# Reshaping a nanobody interface on ribosomal protein uL29

The starting design was a 126-residue nanobody that lay across the helices of its target and reached the target's N-terminus. That target was the large ribosomal subunit protein uL29 from Candidatus Komeilibacteria. All structures and binding effects described here were predicted by a model, and experiments might show something different.

Target sequence: MKMREIKELTAKQISEKLSELRAQIRDMRFKIASQQTKNVRELRTVRKNIARMLTVQNTKHEEQEVKK

Starting nanobody: EVQLVESGGGLVQPGGSLRLSCAASGRTISSYQMAWFRQAPGQEREFVAGITVLFGDTLYADSVRGRFTNSRDNSKNTLYLQMNSLRAEDTAVYYCAASKSWRIYELRDPDSYDYWGQGTLVTVSS

Structure prediction before any mutation:
Amino acid sequence: MKMREIKELTAKQISEKLSELRAQIRDMRFKIASQQTKNVRELRTVRKNIARMLTVQNTKHEEQEVKK
Amino acid sequence: EVQLVESGGGLVQPGGSLRLSCAASGRTISSYQMAWFRQAPGQEREFVAGITVLFGDTLYADSVRGRFTNSRDNSKNTLYLQMNSLRAEDTAVYYCAASKSWRIYELRDPDSYDYWGQGTLVTVSS
């Protein structure tokens, strides 16, 4: 997605994407621990995506707290 | 619902460069997790490079990292694979693929992809 499209996500959509990203972390850690995959770069990418999505969430929270 | 057409394959000498294009129609490519796969004769399809939906992160097979660059041009609805420092072992039919899934751990799995192009042949030979 473009950054503009990401910033237009609703709080619900952001929460859903975070939940799925966290599920991906769990699934990958299980597969790595059981030696079913060595996709460490993908795990790092998912962690980075969580951090970026949390930044988007925090930005939206700050915007919603601005007096309207 | 999305249609993919690869182009840009051809014959090139070792050390040479090619740029492959994957033109998409029907839907915008920014909505899909996309990847390049390749298949040499007698071999299974091999992951080459992928791009994630959410933030457009690119991931590469170890065999091509540092030589190939995957990029997306949303204005042309096209995915590119810039291939530099080509080697004989890069000879294959190259396929573009798109998936409705955005699970990053499925990026390398050809069975996770719903839409495929017809392929473009790249031959690296002296």

Residues are numbered sequentially along each chain, not by an antibody scheme. Of the nanobody's binding loops, CDR2 and CDR3 made most of the contacts. In CDR2, Val53 and Leu54 formed backbone hydrogen bonds with target Met1, Phe55 nestled among target Ile6, Asn49, Arg52 and Met53, and Asp57 paired with target Arg52. In CDR3, Ile104 lay against target Glu42, Thr45 and Val46, while Trp102, Arg103 and Tyr105 followed the target helix from Lys17 to Met28.

Each candidate was made from the best design so far, called the reference, and compared with it.

## The surface around target Glu42

Ile104Asp, in CDR3, produced a large predicted loss. The isoleucine had covered target Glu42, Thr45 and Val46 while its backbone hydrogen-bonded to target Gln24, whereas the candidate could not be placed reliably on the target. Aspartate probably cost the design twice, by removing a nonpolar surface and by bringing a negative charge near Glu42.

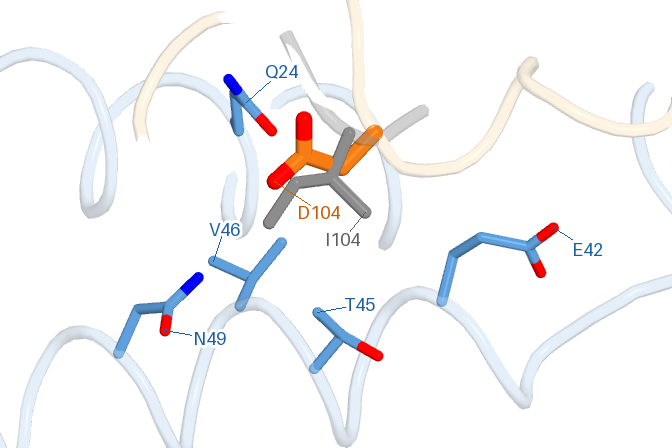
Ile104Asp is shown with the old side chain in gray, the new one in orange, and target Gln24, Glu42, Thr45, Val46 and Asn49 in blue. Each close-up shows one of several predicted models, with close polar atoms joined by dashes; the description keeps to bonds found in a majority of the models.

Leu59Ala, in CDR2, left predicted binding about the same. Leucine had rested against target Glu42, which alanine only grazed. Nearby, target Arg41 lost its packing with binder Arg65 and came close to the like charge of binder Arg108. The leucine's bulk seemed dispensable, but the starting design remained the reference.

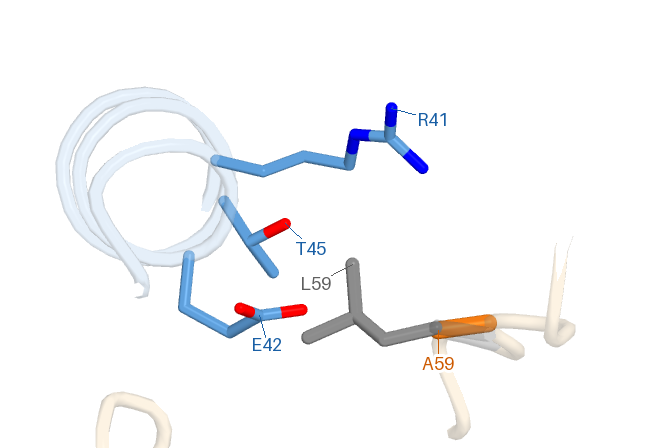
Leu59Ala is shown beside target Arg41, Glu42 and Thr45.

## The target's N-terminus and neighboring helix

Ser31His and Trp102His together gave a better predicted binder. In CDR1, Ser31 had made no lasting contact, and His31 now hydrogen-bonded to target Glu5. In CDR3, Trp102 had leaned on target Lys17, Glu20 and Leu21 and hydrogen-bonded to Glu20, while His102 merely brushed target Gln24. The new bond may have outweighed the lost packing, although neither change was tested alone. Both were carried forward.

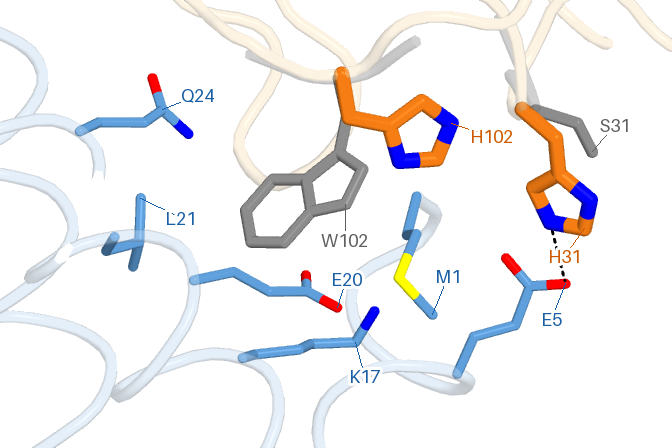
Trp102His and Ser31His are shown with target Met1, Glu5, Lys17, Glu20, Leu21 and Gln24.

With Val53Glu, in CDR2, predicted binding was stronger. Valine and glutamate made the same backbone hydrogen bond to target Met1, so the contacts did not explain the gain. An acidic side chain may simply have suited the positive charges near the target's N-terminus. This candidate became the reference.

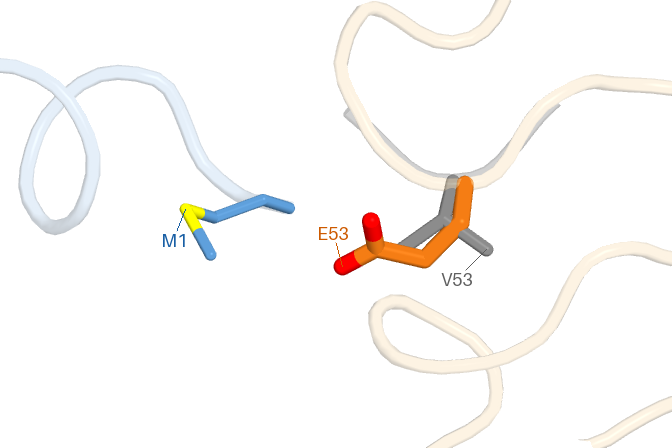
Val53Glu is shown next to target Met1.

## The helical face and its rim

The combination of Leu59Ile, Arg103Tyr and Ile104Thr was a much poorer predicted binder. In the reference, Leu59 touched target Arg41 and Glu42, Arg103 lay along target Gln24, and Ile104 covered the patch around target Val46. No dependable arrangement emerged for the candidate. Threonine is branched like isoleucine but smaller and more polar, which may have spoiled that patch, though the other changes could share the blame.

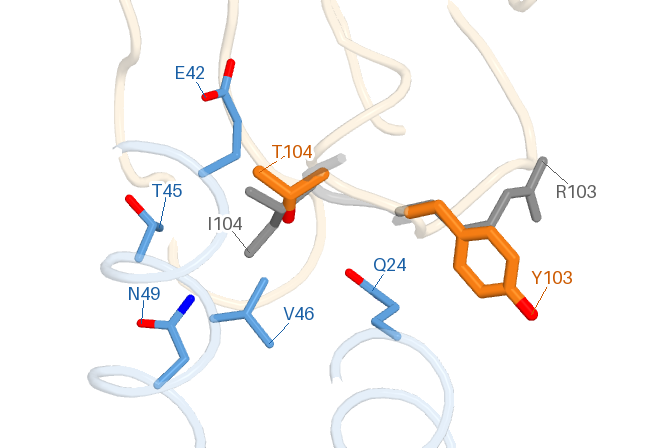
Ile104Thr and Arg103Tyr are shown with target Gln24, Glu42, Thr45, Val46 and Asn49.

Thr28Asp, Leu59Ala and Tyr113Met together brought a predicted gain. Thr28, in CDR1, had no regular partner, but Asp28 formed a salt bridge with target Lys2. Ala59 gave up the leucine's contact with target Arg41 and scarcely reached Glu42, and position 113 in CDR3 made no persistent contact before or after. Since Leu59Ala had earlier been neutral, the salt bridge was the likeliest explanation, though it was not isolated. All three changes entered the reference.

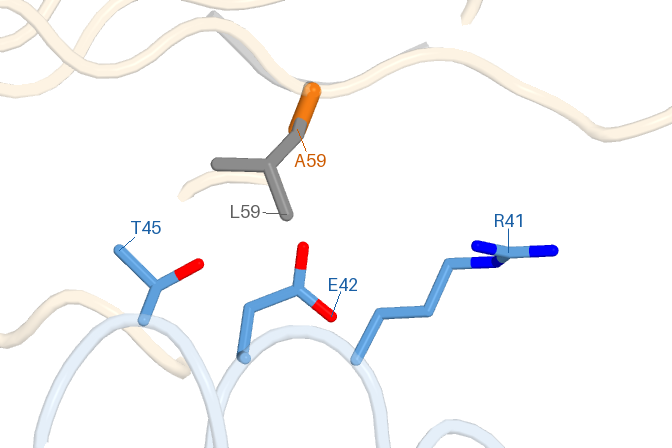
Leu59Ala is shown facing target Arg41, Glu42 and Thr45.

## Polar contacts near target Lys2 and Arg52

Predicted binding was far weaker with Asp28Tyr, Asp57Gln and Arg108Gln. Each change removed a charge that had been paired in the reference: Asp28 with target Lys2, Asp57 with target Lys48 and Arg52, and Arg108 with target Glu42. The candidate's position on the target was uncertain. Tyrosine and glutamine can form hydrogen bonds but not salt bridges, so the result suggested that these charge pairs mattered as a group.

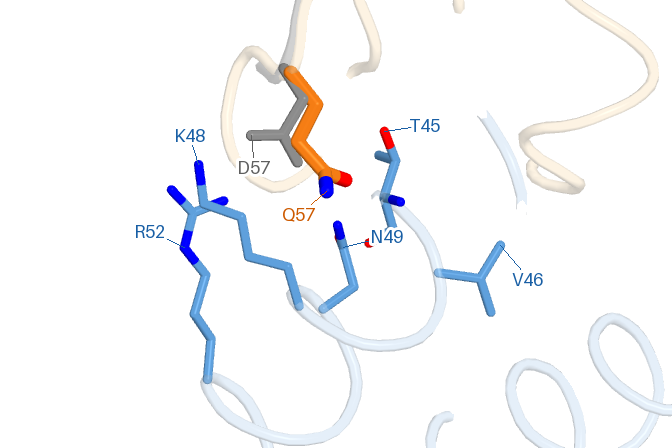
Asp57Gln is laid onto the earlier design's pose, beside target Thr45, Val46, Lys48, Asn49 and Arg52.

Ser30His, Glu53Pro and Asp57Phe led to a large predicted loss. Binder Ser30 and Glu53 had both held target Met1 through backbone hydrogen bonds, and Asp57 had hydrogen-bonded to target Asn49 alongside its salt bridges. The model found no convincing complex for the candidate. Proline restricts the backbone and has no amide hydrogen to donate, while phenylalanine offers no charge to a basic patch, so either could have contributed.

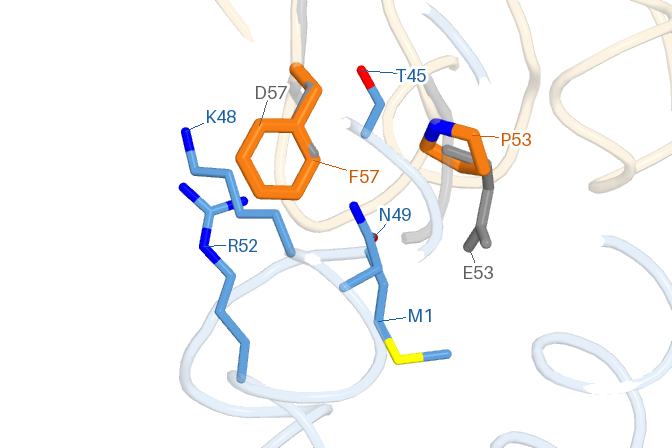
Asp57Phe and Glu53Pro are laid onto the earlier design's pose, with target Met1, Thr45, Lys48, Asn49 and Arg52.

The candidate carrying His31Lys and Glu53Ser was a far poorer predicted binder. His31 had bonded to target Glu5, and Glu53 by now had an additional hydrogen bond to the backbone of target Met1. The new contacts could not be assigned with confidence. Although lysine might seem a natural partner for Glu5, both changes made the binder more positive near target Lys2, which may have been unfavorable.

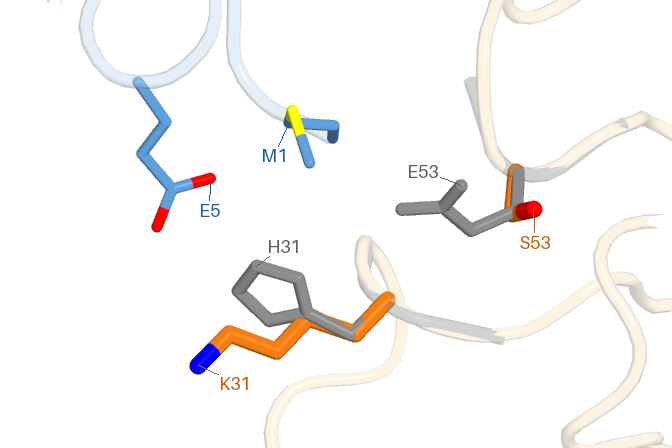
Glu53Ser and His31Lys are laid onto the earlier design's pose, near target Met1 and Glu5.

Asp28Thr and His31Ser, which restored the starting CDR1, made predicted binding weaker. The salt bridge to target Lys2 and the hydrogen bond to target Glu5 both disappeared, and binder Ser30 no longer rested on Lys2. Binder Leu54 regained a backbone hydrogen bond with target Met1, apparently too little to compensate. This reversal supported Asp28 and His31 as a pair, and both stayed in the reference.

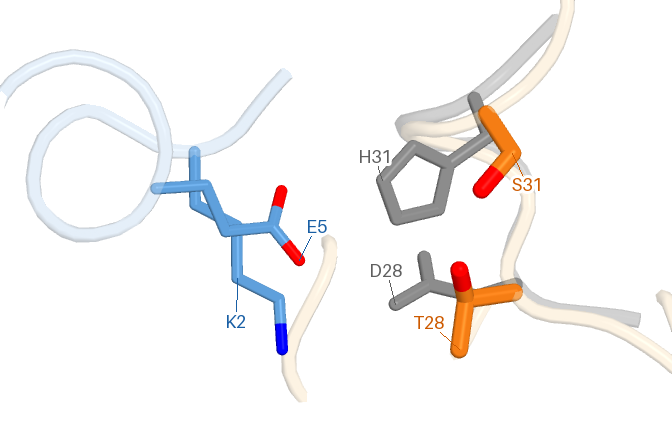
Asp28Thr and His31Ser are shown with target Lys2 and Glu5.

## The patch between target Gln24 and Val46

His102Asn with Ile104Gly caused a large predicted loss. His102 had only skimmed target Gln24, whereas Ile104 had been seated against target Glu42, Thr45 and Val46. The candidate had no well-defined placement. Glycine was the more likely cause, because it removes the side chain entirely and can loosen a loop.

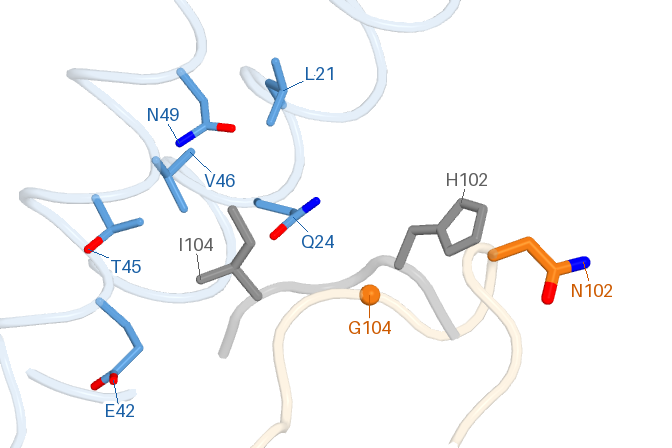
Ile104Gly and His102Asn are laid onto the earlier design's pose, with target Leu21, Gln24, Glu42, Thr45 and Val46.

After Ala59Ser and Ile104Ala, predicted binding was much weaker. Ala59 had offered only a glancing contact with target Glu42, so the lack of a trustworthy complex pointed more toward position 104. Alanine is nonpolar but probably too short to reach target Thr45 and Val46. Taken with aspartate, threonine and glycine, it suggested that this site needed both size and hydrophobicity.

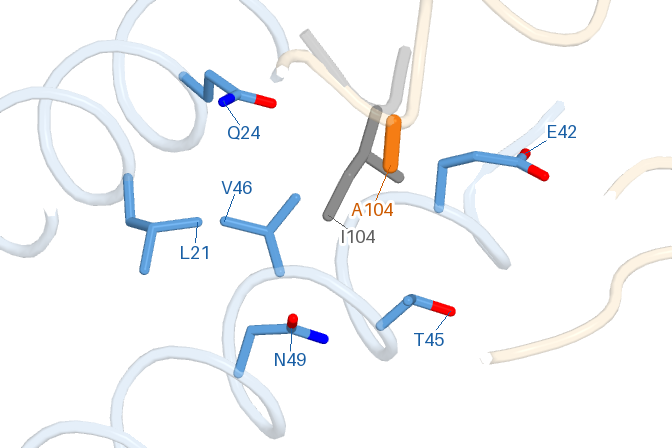
Ile104Ala is laid onto the earlier design's pose, among target Leu21, Gln24, Glu42, Thr45 and Val46.

## CDR2 and the surface around target Met53

Ser30Ala, Leu54Arg and Arg108Asn yielded a much poorer predicted binder. Ser30 had adjoined target Met1 and Lys2, Leu54 had lain against target Lys17 and Met53, and Arg108 had touched target Asn39 while pairing with Glu42. The model could not settle on a placement. Plausible causes included repulsion between the new arginine and Lys17, and the removal of the charge opposite Glu42.

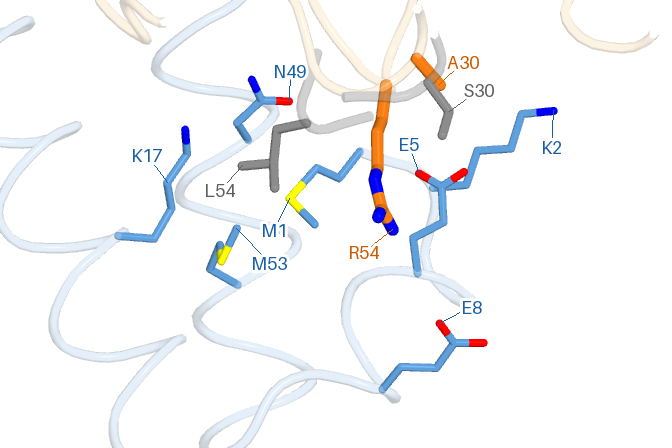
Leu54Arg and Ser30Ala are shown with target residues including Met1, Lys2, Lys17 and Met53.

A large predicted loss followed Ser30Leu and Asp57Ser. Ser30 had fitted closely against the target's N-terminus, and Asp57 had bridged target Lys48 and Arg52, but the candidate's contacts were unresolved. Serine at 57 kept polarity without charge, and leucine at 30 may have crowded the backbone pairing with target Met1. The two effects could not be separated.

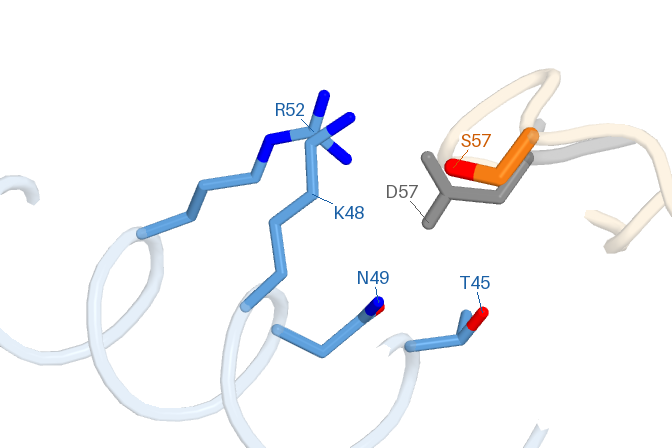
Asp57Ser is laid onto the earlier design's pose, beside target Thr45, Lys48, Asn49 and Arg52.

Phe55Leu made predicted binding far weaker. The ring had sat among target Ile6, Asn49, Arg52 and Met53, and with leucine the nanobody no longer docked reliably. Because this was a single change, it showed that hydrophobic character was not enough here. The site probably required the reach and broad, flat face of the ring.

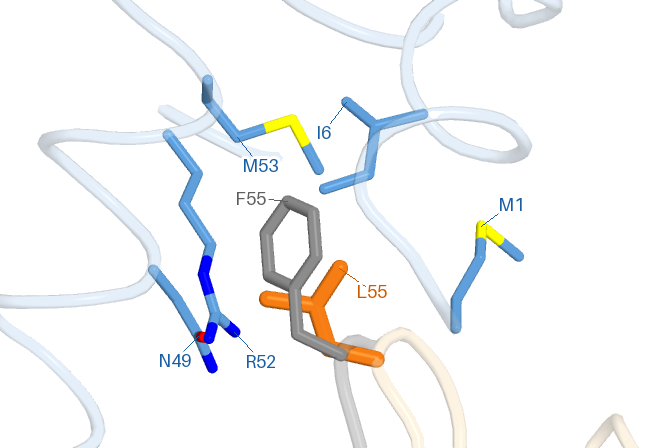
Phe55Leu is shown among target Met1, Ile6, Asn49, Arg52 and Met53.

Ser30Phe, Leu54Ile and Asp57Glu resulted in a far poorer predicted binder. The original residues had met the target at Met1 and Lys2, at Lys17 and Met53, and around Arg52, respectively, and no credible arrangement replaced those contacts. Isoleucine preserved hydrophobicity and glutamate preserved charge, but both altered shape. Either that geometry or the bulky ring at position 30 could have been responsible.

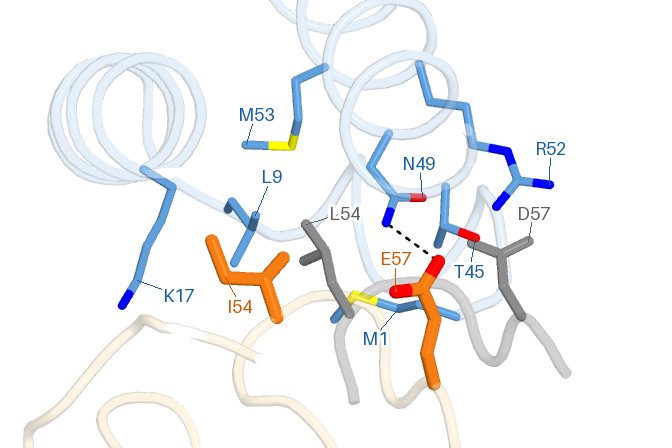
Leu54Ile and Asp57Glu are shown with target residues including Lys17, Thr45, Asn49, Arg52 and Met53.

Pairing Phe55Leu with Arg103Tyr gave a large predicted loss. Phe55 had occupied the site beside target Met53, and Arg103 had rested on target Gln24, while the candidate's binding mode remained unclear. Phe55Leu had already produced such a loss alone, so the result showed only that tyrosine at 103 did not rescue it.

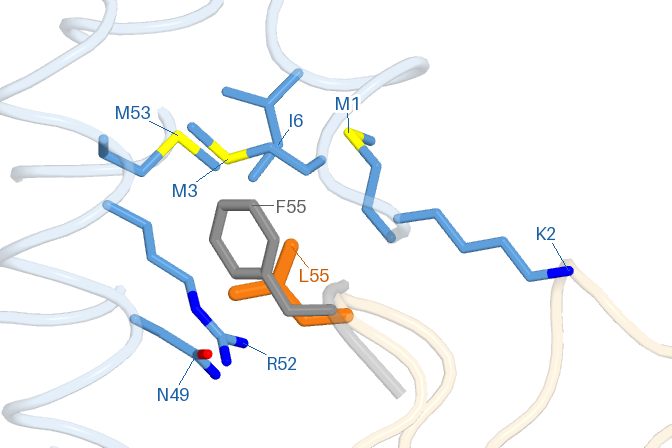
Phe55Leu is shown with target residues including Ile6, Asn49, Arg52 and Met53.

## CDR3 beside target Glu20

With His102Ile, predicted binding was essentially unchanged. Histidine had made slight contact with target Gln24, whereas isoleucine lay against target Glu20 and formed a backbone hydrogen bond to Gln24. The added contacts brought no evident advantage, suggesting a tolerant position, and the reference kept His102.

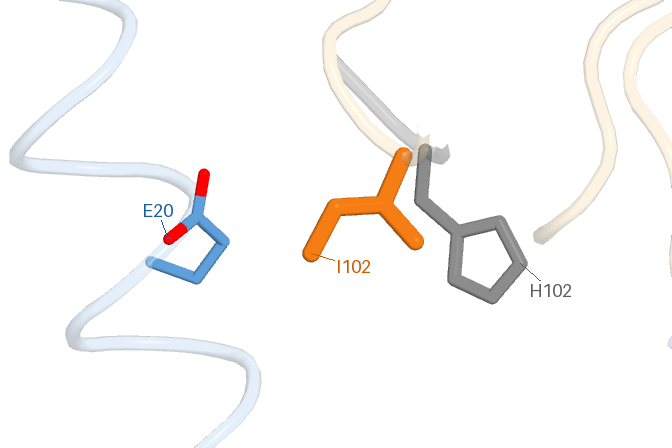
His102Ile is shown beside target Glu20.

## The interface as a whole

The best design overall carried Thr28Asp, Ser31His, Val53Glu, Leu59Ala, Trp102His and Tyr113Met. It was a far better predicted binder than the starting nanobody, although its interface was modelled with only moderate confidence.

Final nanobody: EVQLVESGGGLVQPGGSLRLSCAASGRDISHYQMAWFRQAPGQEREFVAGITELFGDTAYADSVRGRFTNSRDNSKNTLYLQMNSLRAEDTAVYYCAASKSHRIYELRDPDSMDYWGQGTLVTVSS

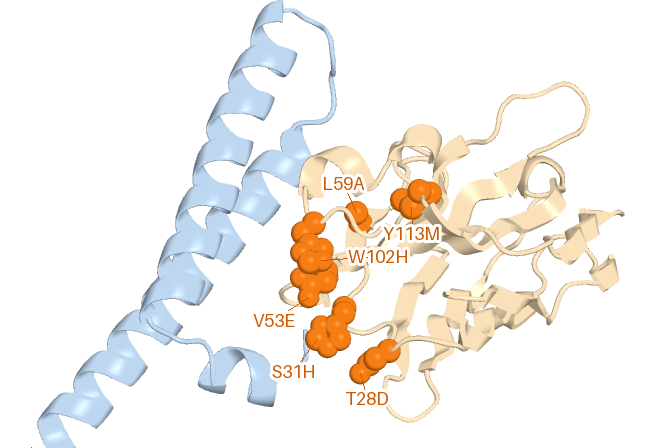
The final complex is shown with the target in pale blue, the binder in pale orange, and the side chains that differ from the start as orange spheres.

Against this target, the predictions favored a binder with two nonpolar anchors: an aromatic ring at position 55, between target Ile6 and Met53, and a substantial aliphatic side chain at 104, against target Thr45 and Val46. Single changes supported the importance of both. Leu54 and Tyr105 extended the packing, though the former was never changed alone and the latter was never changed at all.

Around these anchors, the predictions favored complementary polar groups. The target's N-terminus was best met by binder Asp28 and Glu53, a small serine at 30, and His31 facing target Glu5. Along the helices, the favored designs kept Asp57 opposite target Lys48 and Arg52, and Arg108 opposite target Glu42. Apart from Glu53, these preferences were inferred from combined changes. Binder positions 59 and 102 allowed more freedom.

The changes to avoid, according to the predictions, were those that shrank either anchor, made position 104 polar, removed the paired charges, or added positive charge near target Lys2 and Lys17.